Tuning a nanobody against a DUF3343 domain-containing protein

The target was a DUF3343 domain-containing protein from Oceanirhabdus, with the sequence: MDKIYLITFKNTHDAIKGESIANKKNVKVRVMPTPTKITKSCGISLEMNHENMLILKEEIKKEKMNINNIYLIKNGEYISSEIDNI

The starting nanobody, numbered sequentially rather than by an antibody scheme, was: QVQLVESGGGLVQAGGSLRLSCAVSGRTSELVLLGWFRQAPGKEREFVAGIRAIAPVTYVADSAKGRFTISRDNAKNSVYLQMDSLKPEDTALYYCAAAKSYWVGEYYKEELYDYWGQGTQVTVSS

Predicted complex (target, then binder):
């Protein structure tokens, strides 16, 4: 089963830049409202599969994409994930 | 649920202006994108303009660039389409639409929109 990730952002500006990066990299990401149980993040989140998460992982590590947190979505739960373990 | 009610359509002469309004009600916190589509007789419904629900980002179809402006008023839960320099080919039923999510770069695809109004008619005479 393919793993699904959610990326959250601290503010709207960073979220919009993240979407732009995803678009330029031709990665398939879905814009979603941030789940209410996730706090200290702006209301915009990006959801993608594992393959596309790996591509964005490189942009995050290059500091071109500023994020708040990454979550693995499993059985309706959001499990905090460290970028190096992905 | 989300409900969308359009208003402001009518008959206008070519070169004229019209402002469409869309009243948005219900669980609006779940929306990420609002937009306007139009359907001329015998044609498929097409994207006109879109606006992000919580960011000041807009999209306008090439056929409408420089003539149409989309905006929103969050206090009134309303989205507007200002249409200037109207042409007979702008004649169509205009729909307000809203999405709970969408694929990045695919804001123009109608199948990604979850909620639709009943439409308001715009007729542009020569």
């Amino acid at each position: 089963m393919d793993k699904i990730y959610l990326i959250t952002f601290k503010n709207t500006h960073d979220a919009i830049k993240g979407e732009s990066i995803a678009n330029k990299k031709n990665v398939k990401v879905r814009v979603m409202p941030t789940p209410t149980k996730i706090t200290k993040s702006c209301g915009i989140s990006l959801e993608m599969n594992h393959e596309n998460m790996l591509i964005l992982k490189e942009e995050i590590k290059k500091e071109k994409m500023n994020i708040n947190n990454i979550y693995l979505i499993k059985n309706g739960e959001y499990i905090s994930s460290e970028i190096d373990n992905i | 649920q989300v409900q969308l009610v359009e208003s402001g359509g009518g008959l206008v002469q070519a070169g004229g202006s019209l402002r469409l309004s869309c009243a948005v009600s219900g669980r609006t916190s779940e929306l990420v994108l609002l937009g306007w589509f139009r359907q001329a007789p015998g044609k498929e419904r097409e994207f006109v303009a879109g606006i992000r629900a919580i960011a000041p980002v807009t999209y306008v179809a090439d056929s409408a660039k420089g003539r149409f402006t989309i905006s929103r008023d969050n206090a009134k839960n309303s989205v507007y389409l200002q249409m200037d320099s109207l042409k007979p080919e702008d004649t169509a039923l205009y729909y307000c639409a809203a999405a709970k999510s969408y694929w990045v770069g695919e804001y123009y695809k109608e199948e990604l929109y979850d909620y639709w109004g009943q439409g308001t008619q715009v007729t542009v005479s020569s």

All structures here were modeled rather than measured, so every effect on binding should be taken as a prediction.

We begin with W103Y/V104F, in the nanobody's CDR3 loop, which was predicted to diminish binding relative to the starting design, our initial reference. The tryptophan had rested against target K28, V29 and R30, and tyrosine lost V29. Phenylalanine at 104 kept the backbone hydrogen bond to target V29 but shifted its packing from V29 to V31, while binder V57 parted from target I16. Poorer packing around V29 may have been the cost, and neither swap was kept.

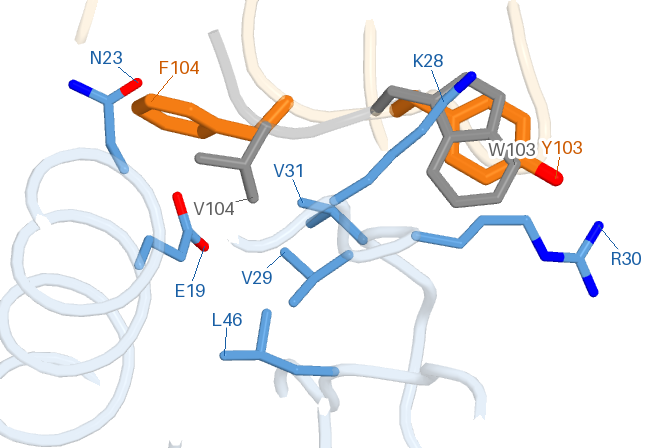
V104F and W103Y are shown with old side chains in gray, new ones in orange, and target residues, including E19, N23 and K28 to V31, in blue. Each close-up shows one of several predicted models, with close polar atoms joined by dashes; the text follows the consensus of the predictions, so the two can differ.

The mutant V32I/W103F was predicted to boost binding. In CDR1, isoleucine retained valine's contacts with target V31, M32 and P33, and with one more carbon it also reached I44. Phenylalanine at 103 held target K28 and R30 but gave up V29. Elsewhere, binder I54 gained target P33, and binder V104 lost target E19. Fuller coverage of the hydrophobic patch plausibly outweighed the losses, and this mutant became the reference.

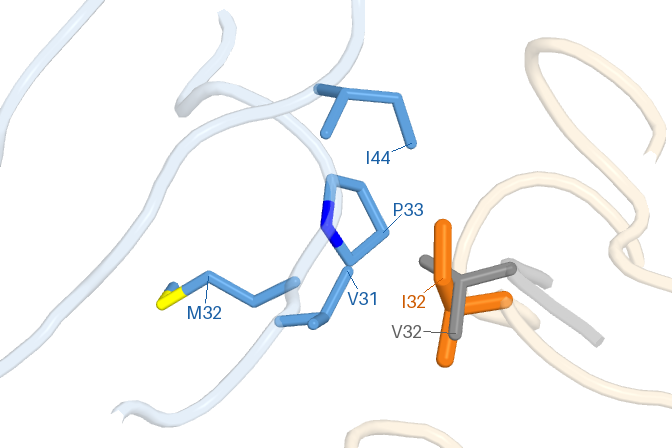
V32I is shown beside target V31, M32, P33 and I44.

Next came I54T/F103W, which was predicted to be harmful. In CDR2, I54 had lain against target P33, G43 and I44, whereas the smaller, polar threonine only grazed T12 and I44. Tryptophan recovered target V29, and binder Y102 and V104 both picked up target E19. Those gains apparently could not repay the hydrophobic packing lost at 54, so the reference stood.

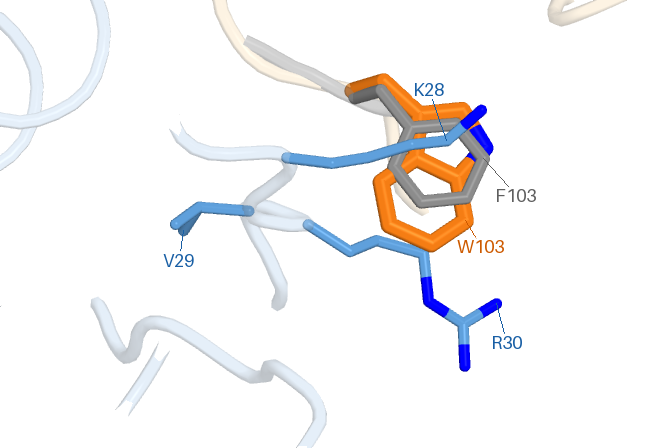
F103W is shown with target K28, V29 and R30.

R52H/Y102V was predicted to be helpful. In CDR2, arginine's salt bridge to target E19 gave way to a histidine hydrogen bond, and the ring also met target I44. Valine at 102 kept the backbone hydrogen bond to target V31 but lost tyrosine's packing there. Binder V104 gained target E19 and V31, while binder I54 lost G43. Histidine may have suited this partly polar, partly hydrophobic spot, though the swaps were not tested apart. Both entered the reference.

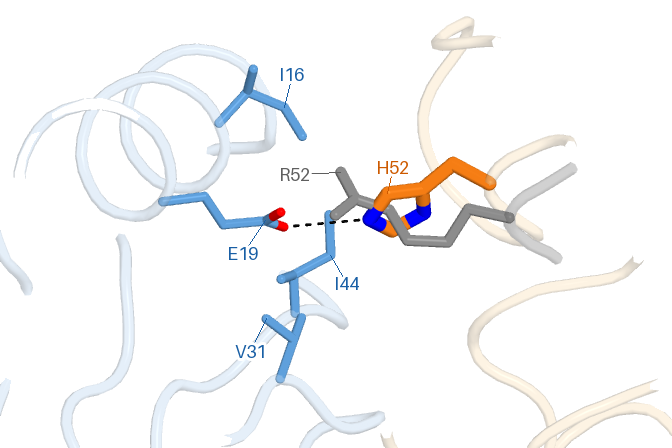
R52H is shown among target I16, E19, V31 and I44.

With V57D/G105S, binding was predicted to diminish sharply. Aspartate still lay against target I16, but it put a charge where valine had offered a hydrophobic partner. Serine turned glycine's faint contact with target N23 into a hydrogen bond, while binder V104 lost target V31. Either shielding that charge from water or losing glycine's flexibility could have been costly, and the pair was dropped.

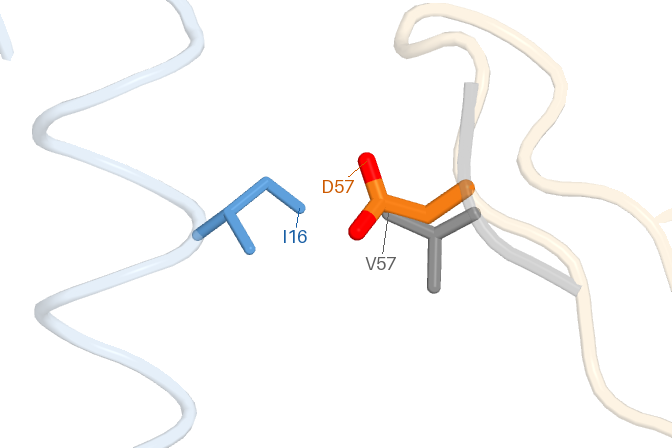
V57D is shown next to target I16.

A55I/S101V was predicted to be very harmful. In the reference, binder A55 sat against target I16, while binder S101 hydrogen-bonded to target R30 and lay against R30 and M32. The mutant could not be placed reliably on the target, so its contacts were unknown. Crowding by branched side chains, or loss of the serine hydroxyl, remained only possible explanations.

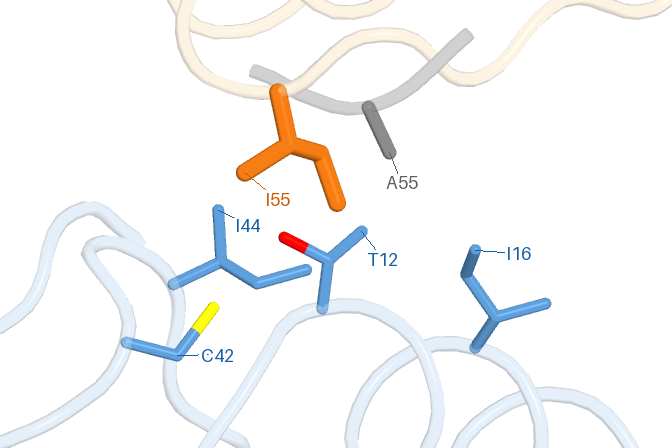
A55I is shown with target T12, I16, C42 and I44.

The pair F103Y/G105R was predicted to diminish binding greatly. Tyrosine met target K28 and R30 just as phenylalanine had. Arginine, replacing a glycine that scarcely reached target N23, formed hydrogen bonds to N23 and N26. However, the neighboring binder V104 lost its packing against target E19 and V31, suggesting that the new polar contacts came at the expense of the loop's fit.

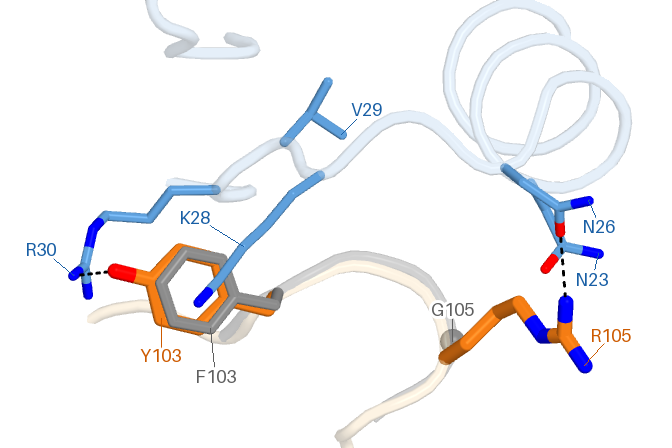
F103Y and G105R are shown near target N23, N26, K28, V29 and R30.

I32M/V102L was predicted to be strongly harmful. Binder I32 had covered target V31, M32 and P33, and binder V102 had bonded to the backbone of V31. No dependable binding arrangement emerged for the mutant, so contacts could not explain the result. Both swaps preserved hydrophobicity while changing shape, which hinted that being nonpolar was not enough here.

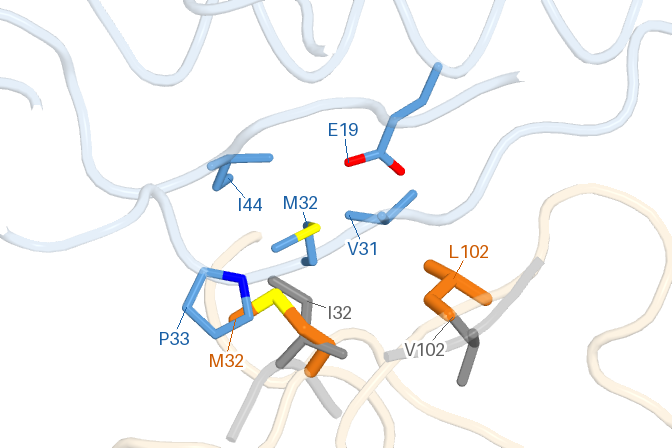
I32M and V102L are shown with target E19, V31, M32, P33 and I44.

For E30L/A55Y, binding was predicted to diminish steeply. Binder position 30 only brushed target P33 with either side chain. Tyrosine at 55 added target T12 and I44 to alanine's contact with I16, but binder H52 lost its hydrogen bond to target E19, and binder V57 lost I16. The large ring seemed to win its contacts by displacing its CDR2 neighbors.

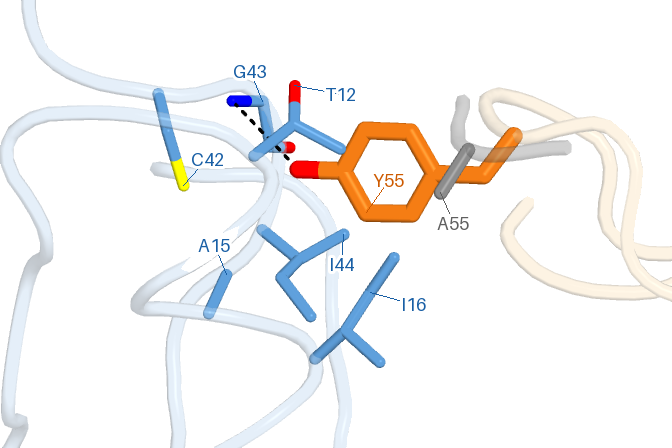
A55Y is shown among target T12, A15, I16 and C42 to I44.

The swaps I32V/S101M were predicted to be very harmful, and the modeled complex was too uncertain to read. Valine shortened the side chain facing target V31, M32 and P33, while methionine removed the hydroxyl that had bonded to target R30. Since the starting design had formed an interface with valine at 32, the methionine was the likelier cause.

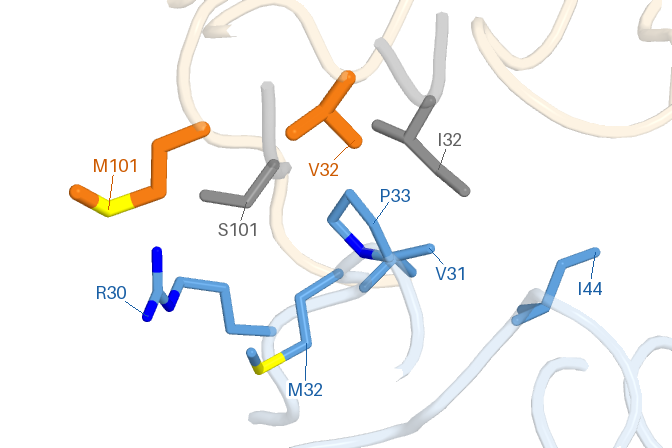
I32V and S101M are shown beside target R30 to P33 and I44.

E30A/I32M was predicted to diminish binding. Alanine, like glutamate, hardly met target P33, and methionine kept isoleucine's contacts with target V31, M32 and P33. The only visible loss was between binder V104 and target V31, so the contacts explained little. Flexible methionine may have paid more to settle onto this patch than the stiffer isoleucine did.

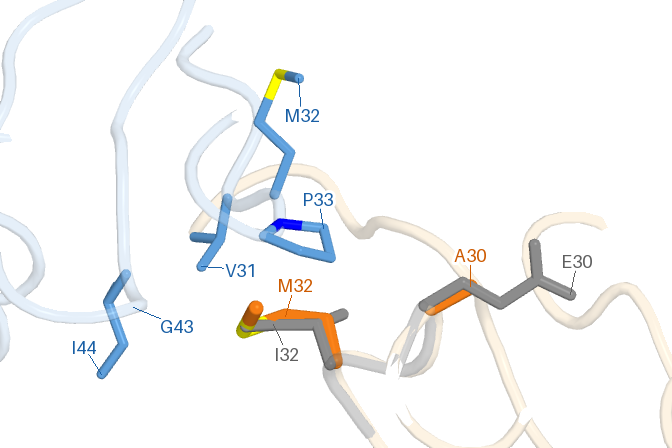
I32M and E30A are shown with target V31, M32, P33, G43 and I44.

Then came S101D/F103L, predicted to be harmful. Aspartate preserved serine's packing against target R30 and M32 and replaced the hydrogen bond to R30 with a salt bridge. Leucine kept target R30 but lost K28. An aromatic ring offers a broad face to the long carbon stems of lysine and arginine, and the salt bridge may have been too little to compensate for its removal.

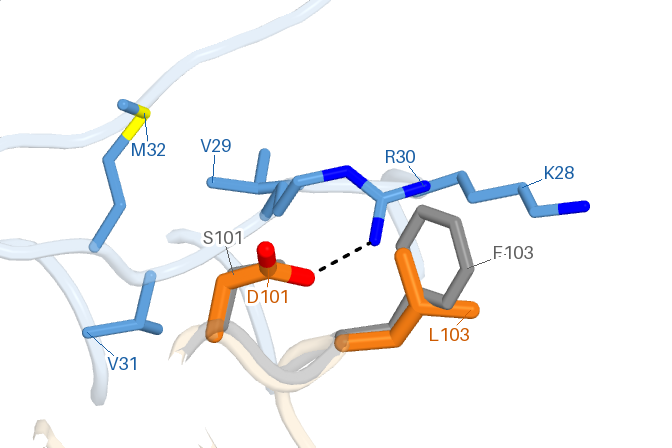
S101D and F103L are shown along target K28 to M32.

L31T/I32K/F103V/G105S was predicted to diminish binding severely, and it yielded no trustworthy placement. Binder L31 and G105 had only skimmed target P33 and N23, respectively, but binder I32 had covered target V31 to P33, and F103 had leaned on K28 and R30. A charge facing the hydrophobic patch and a missing aromatic ring were both plausible liabilities, though no single swap could be blamed.

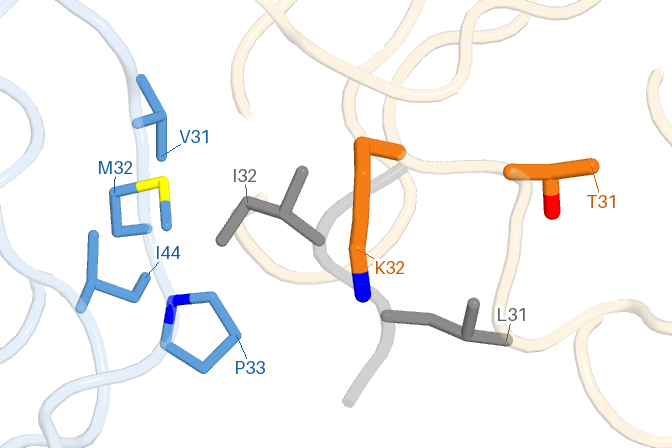
I32K and L31T are shown near target V31, M32, P33 and I44.

The mutant V57N/Y59I/V104T/E106L was predicted to be highly harmful, and its position on the target was unresolved. Binder Y59 and E106 had made only glancing contact with target E19 and K28, respectively. The valines had done more, with V57 against target I16 and V104 nestled among target E19, N23, V29 and V31. Making both polar may have undermined that packing.

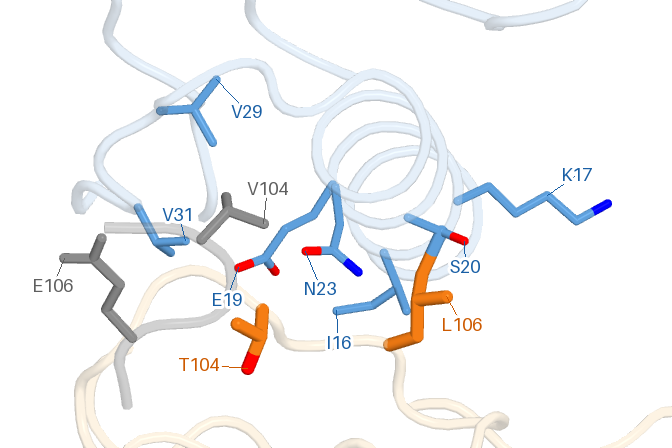
V104T and E106L are shown with target residues including I16, E19, N23, V29 and V31.

With S29G/S101G, binding was predicted to diminish. Binder position 29 stayed at the fringe of target P33. At 101, glycine gave up serine's hydrogen bond to target R30 and its packing against R30 and M32, leaving only light contact with R30 and V31. Binder V104 also lost target V31. The small serine side chain appeared to have been doing useful work.

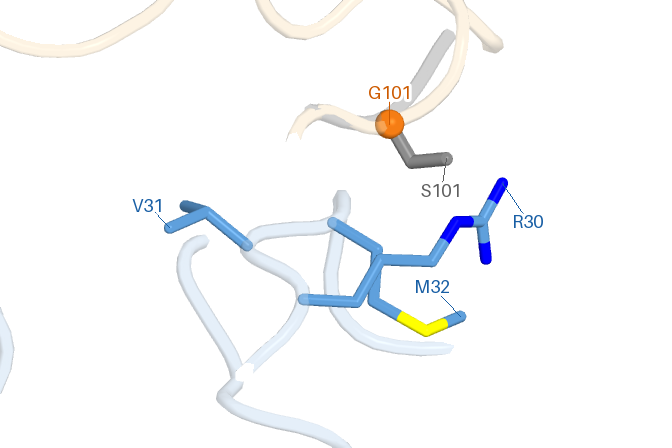
S101G is shown beside target R30, V31 and M32.

S101D/G105S was predicted to be very harmful. It altered the serine bonded to target R30 and the glycine beside target N23, and left no reliable complex to inspect. Aspartate at 101 had earlier formed a salt bridge, with a milder penalty, when paired with F103L. Suspicion therefore fell on serine at 105, or on the combination. The reference still carried V32I/R52H/Y102V/W103F.

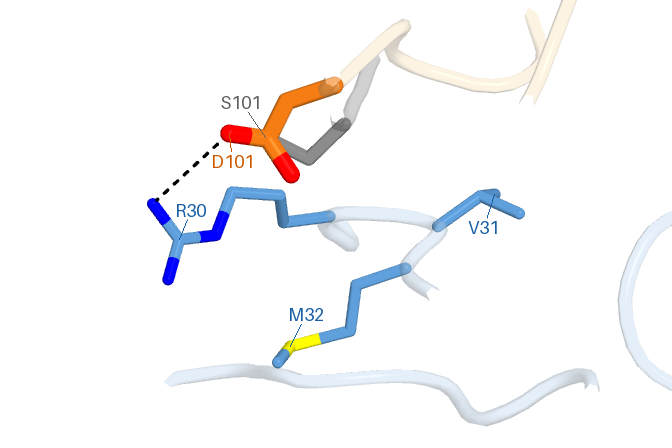
S101D is shown with target R30, V31 and M32.

L33I/V102Y/F103W/L112N was predicted to boost binding. Tyrosine at 102 kept valine's backbone hydrogen bond to target V31, added packing against E19 and V31, and hydrogen-bonded to E19. Tryptophan added target V29 to phenylalanine's K28 and R30. Binder I54 regained target G43, while binder H52 lost its bond to E19 and binder V104 lost V31. Binder positions 33 and 112 had no consistent contact with the target before or after. The restored aromatics thus offered the simplest explanation, although indirect help from the other swaps remained possible. All four passed into the reference.

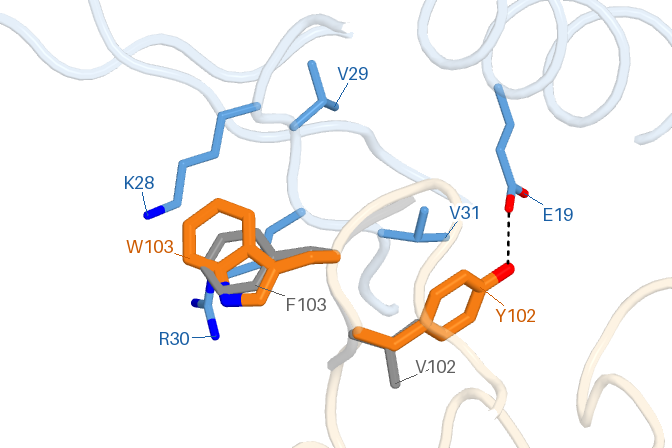
V102Y and F103W are shown with target E19 and K28 to V31.

Against that reference, V104M/G105D was predicted to diminish binding sharply. Methionine retained valine's contacts with target E19, A22, N23 and V29, including the backbone hydrogen bond, and added V31. Aspartate formed a salt bridge with target K28, where glycine had merely brushed N23. Yet binder Y102 lost both its hydrogen bond and its packing with target E19, so the larger side chains may have unsettled the loop.

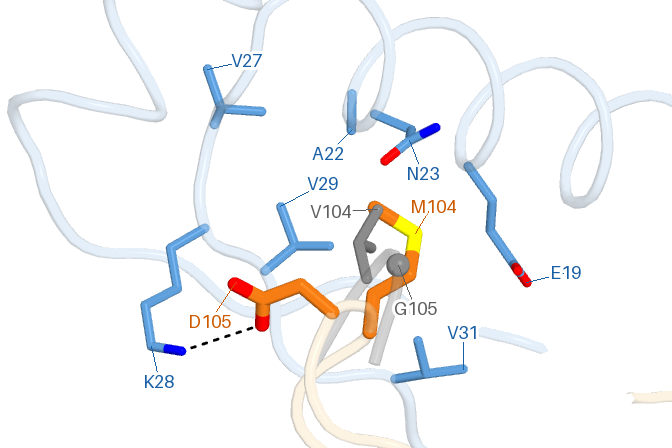
V104M and G105D are shown among target residues including E19, A22, N23, K28, V29 and V31.

L31Q/I32F was predicted to be strongly harmful. Glutamine lost leucine's marginal contact with target P33, while phenylalanine kept isoleucine's contacts with target V31, M32 and P33 and added I44. These changes did not account for so large a penalty, though the ring may have been too bulky for the site. Neither swap was kept.

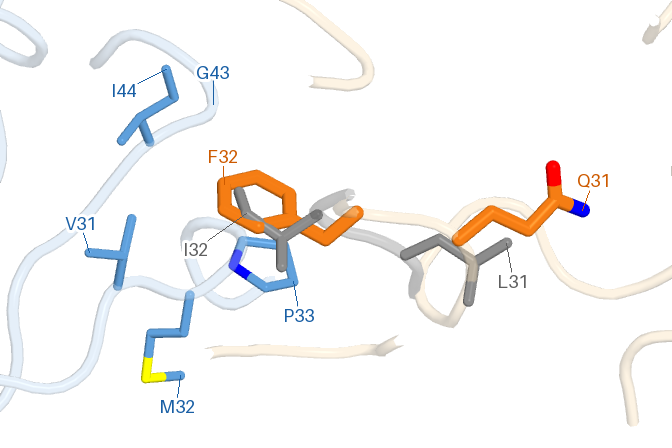
I32F and L31Q are shown near target V31, M32, P33, G43 and I44.

The best design overall was therefore the one produced by L33I/V102Y/F103W/L112N. Because positions 102 and 103 had returned to their original residues, it differed from the start only by V32I/L33I/R52H/L112N. Its interface was modeled with confidence, and it was predicted to bind far better than the starting nanobody.

Its sequence was: QVQLVESGGGLVQAGGSLRLSCAVSGRTSELIILGWFRQAPGKEREFVAGIHAIAPVTYVADSAKGRFTISRDNAKNSVYLQMDSLKPEDTALYYCAAAKSYWVGEYYKEENYDYWGQGTQVTVSS

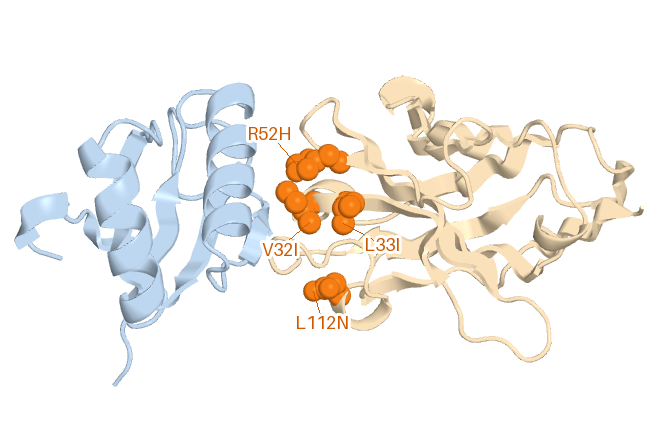
The whole final complex is shown with the target in pale blue, the binder in pale orange, and side chains that differ from the start as orange spheres.

So what did this target want from a binder? Swaps always came in groups, so each preference was an inference. The predictions favored a CDR3 whose backbone at 102 and 104 hydrogen-bonded to the target strand region at V31 and V29. Around those bonds, they favored a small serine at 101 for target R30, a tyrosine at 102 able to reach target E19 (valine was also workable), tryptophan or phenylalanine at 103 across target K28 and R30, a compact valine at 104 against the target helix, and glycine at 105. In the other loops, they favored isoleucines at 32 and 54 over the hydrophobic patch around target P33, histidine at 52 beside target I44, and small nonpolar residues at 55 and 57 against target I16.

The predictions went against mutants with extra bulk at binder positions 55 or 104, polar side chains at 54, 57 or 104, methionine, lysine or phenylalanine at 32, or any of the replacements tried at 101 and 105. Several of those mutants gained a hydrogen bond or salt bridge and were still predicted to bind less well, so a new contact was best judged together with what its neighbors gave up.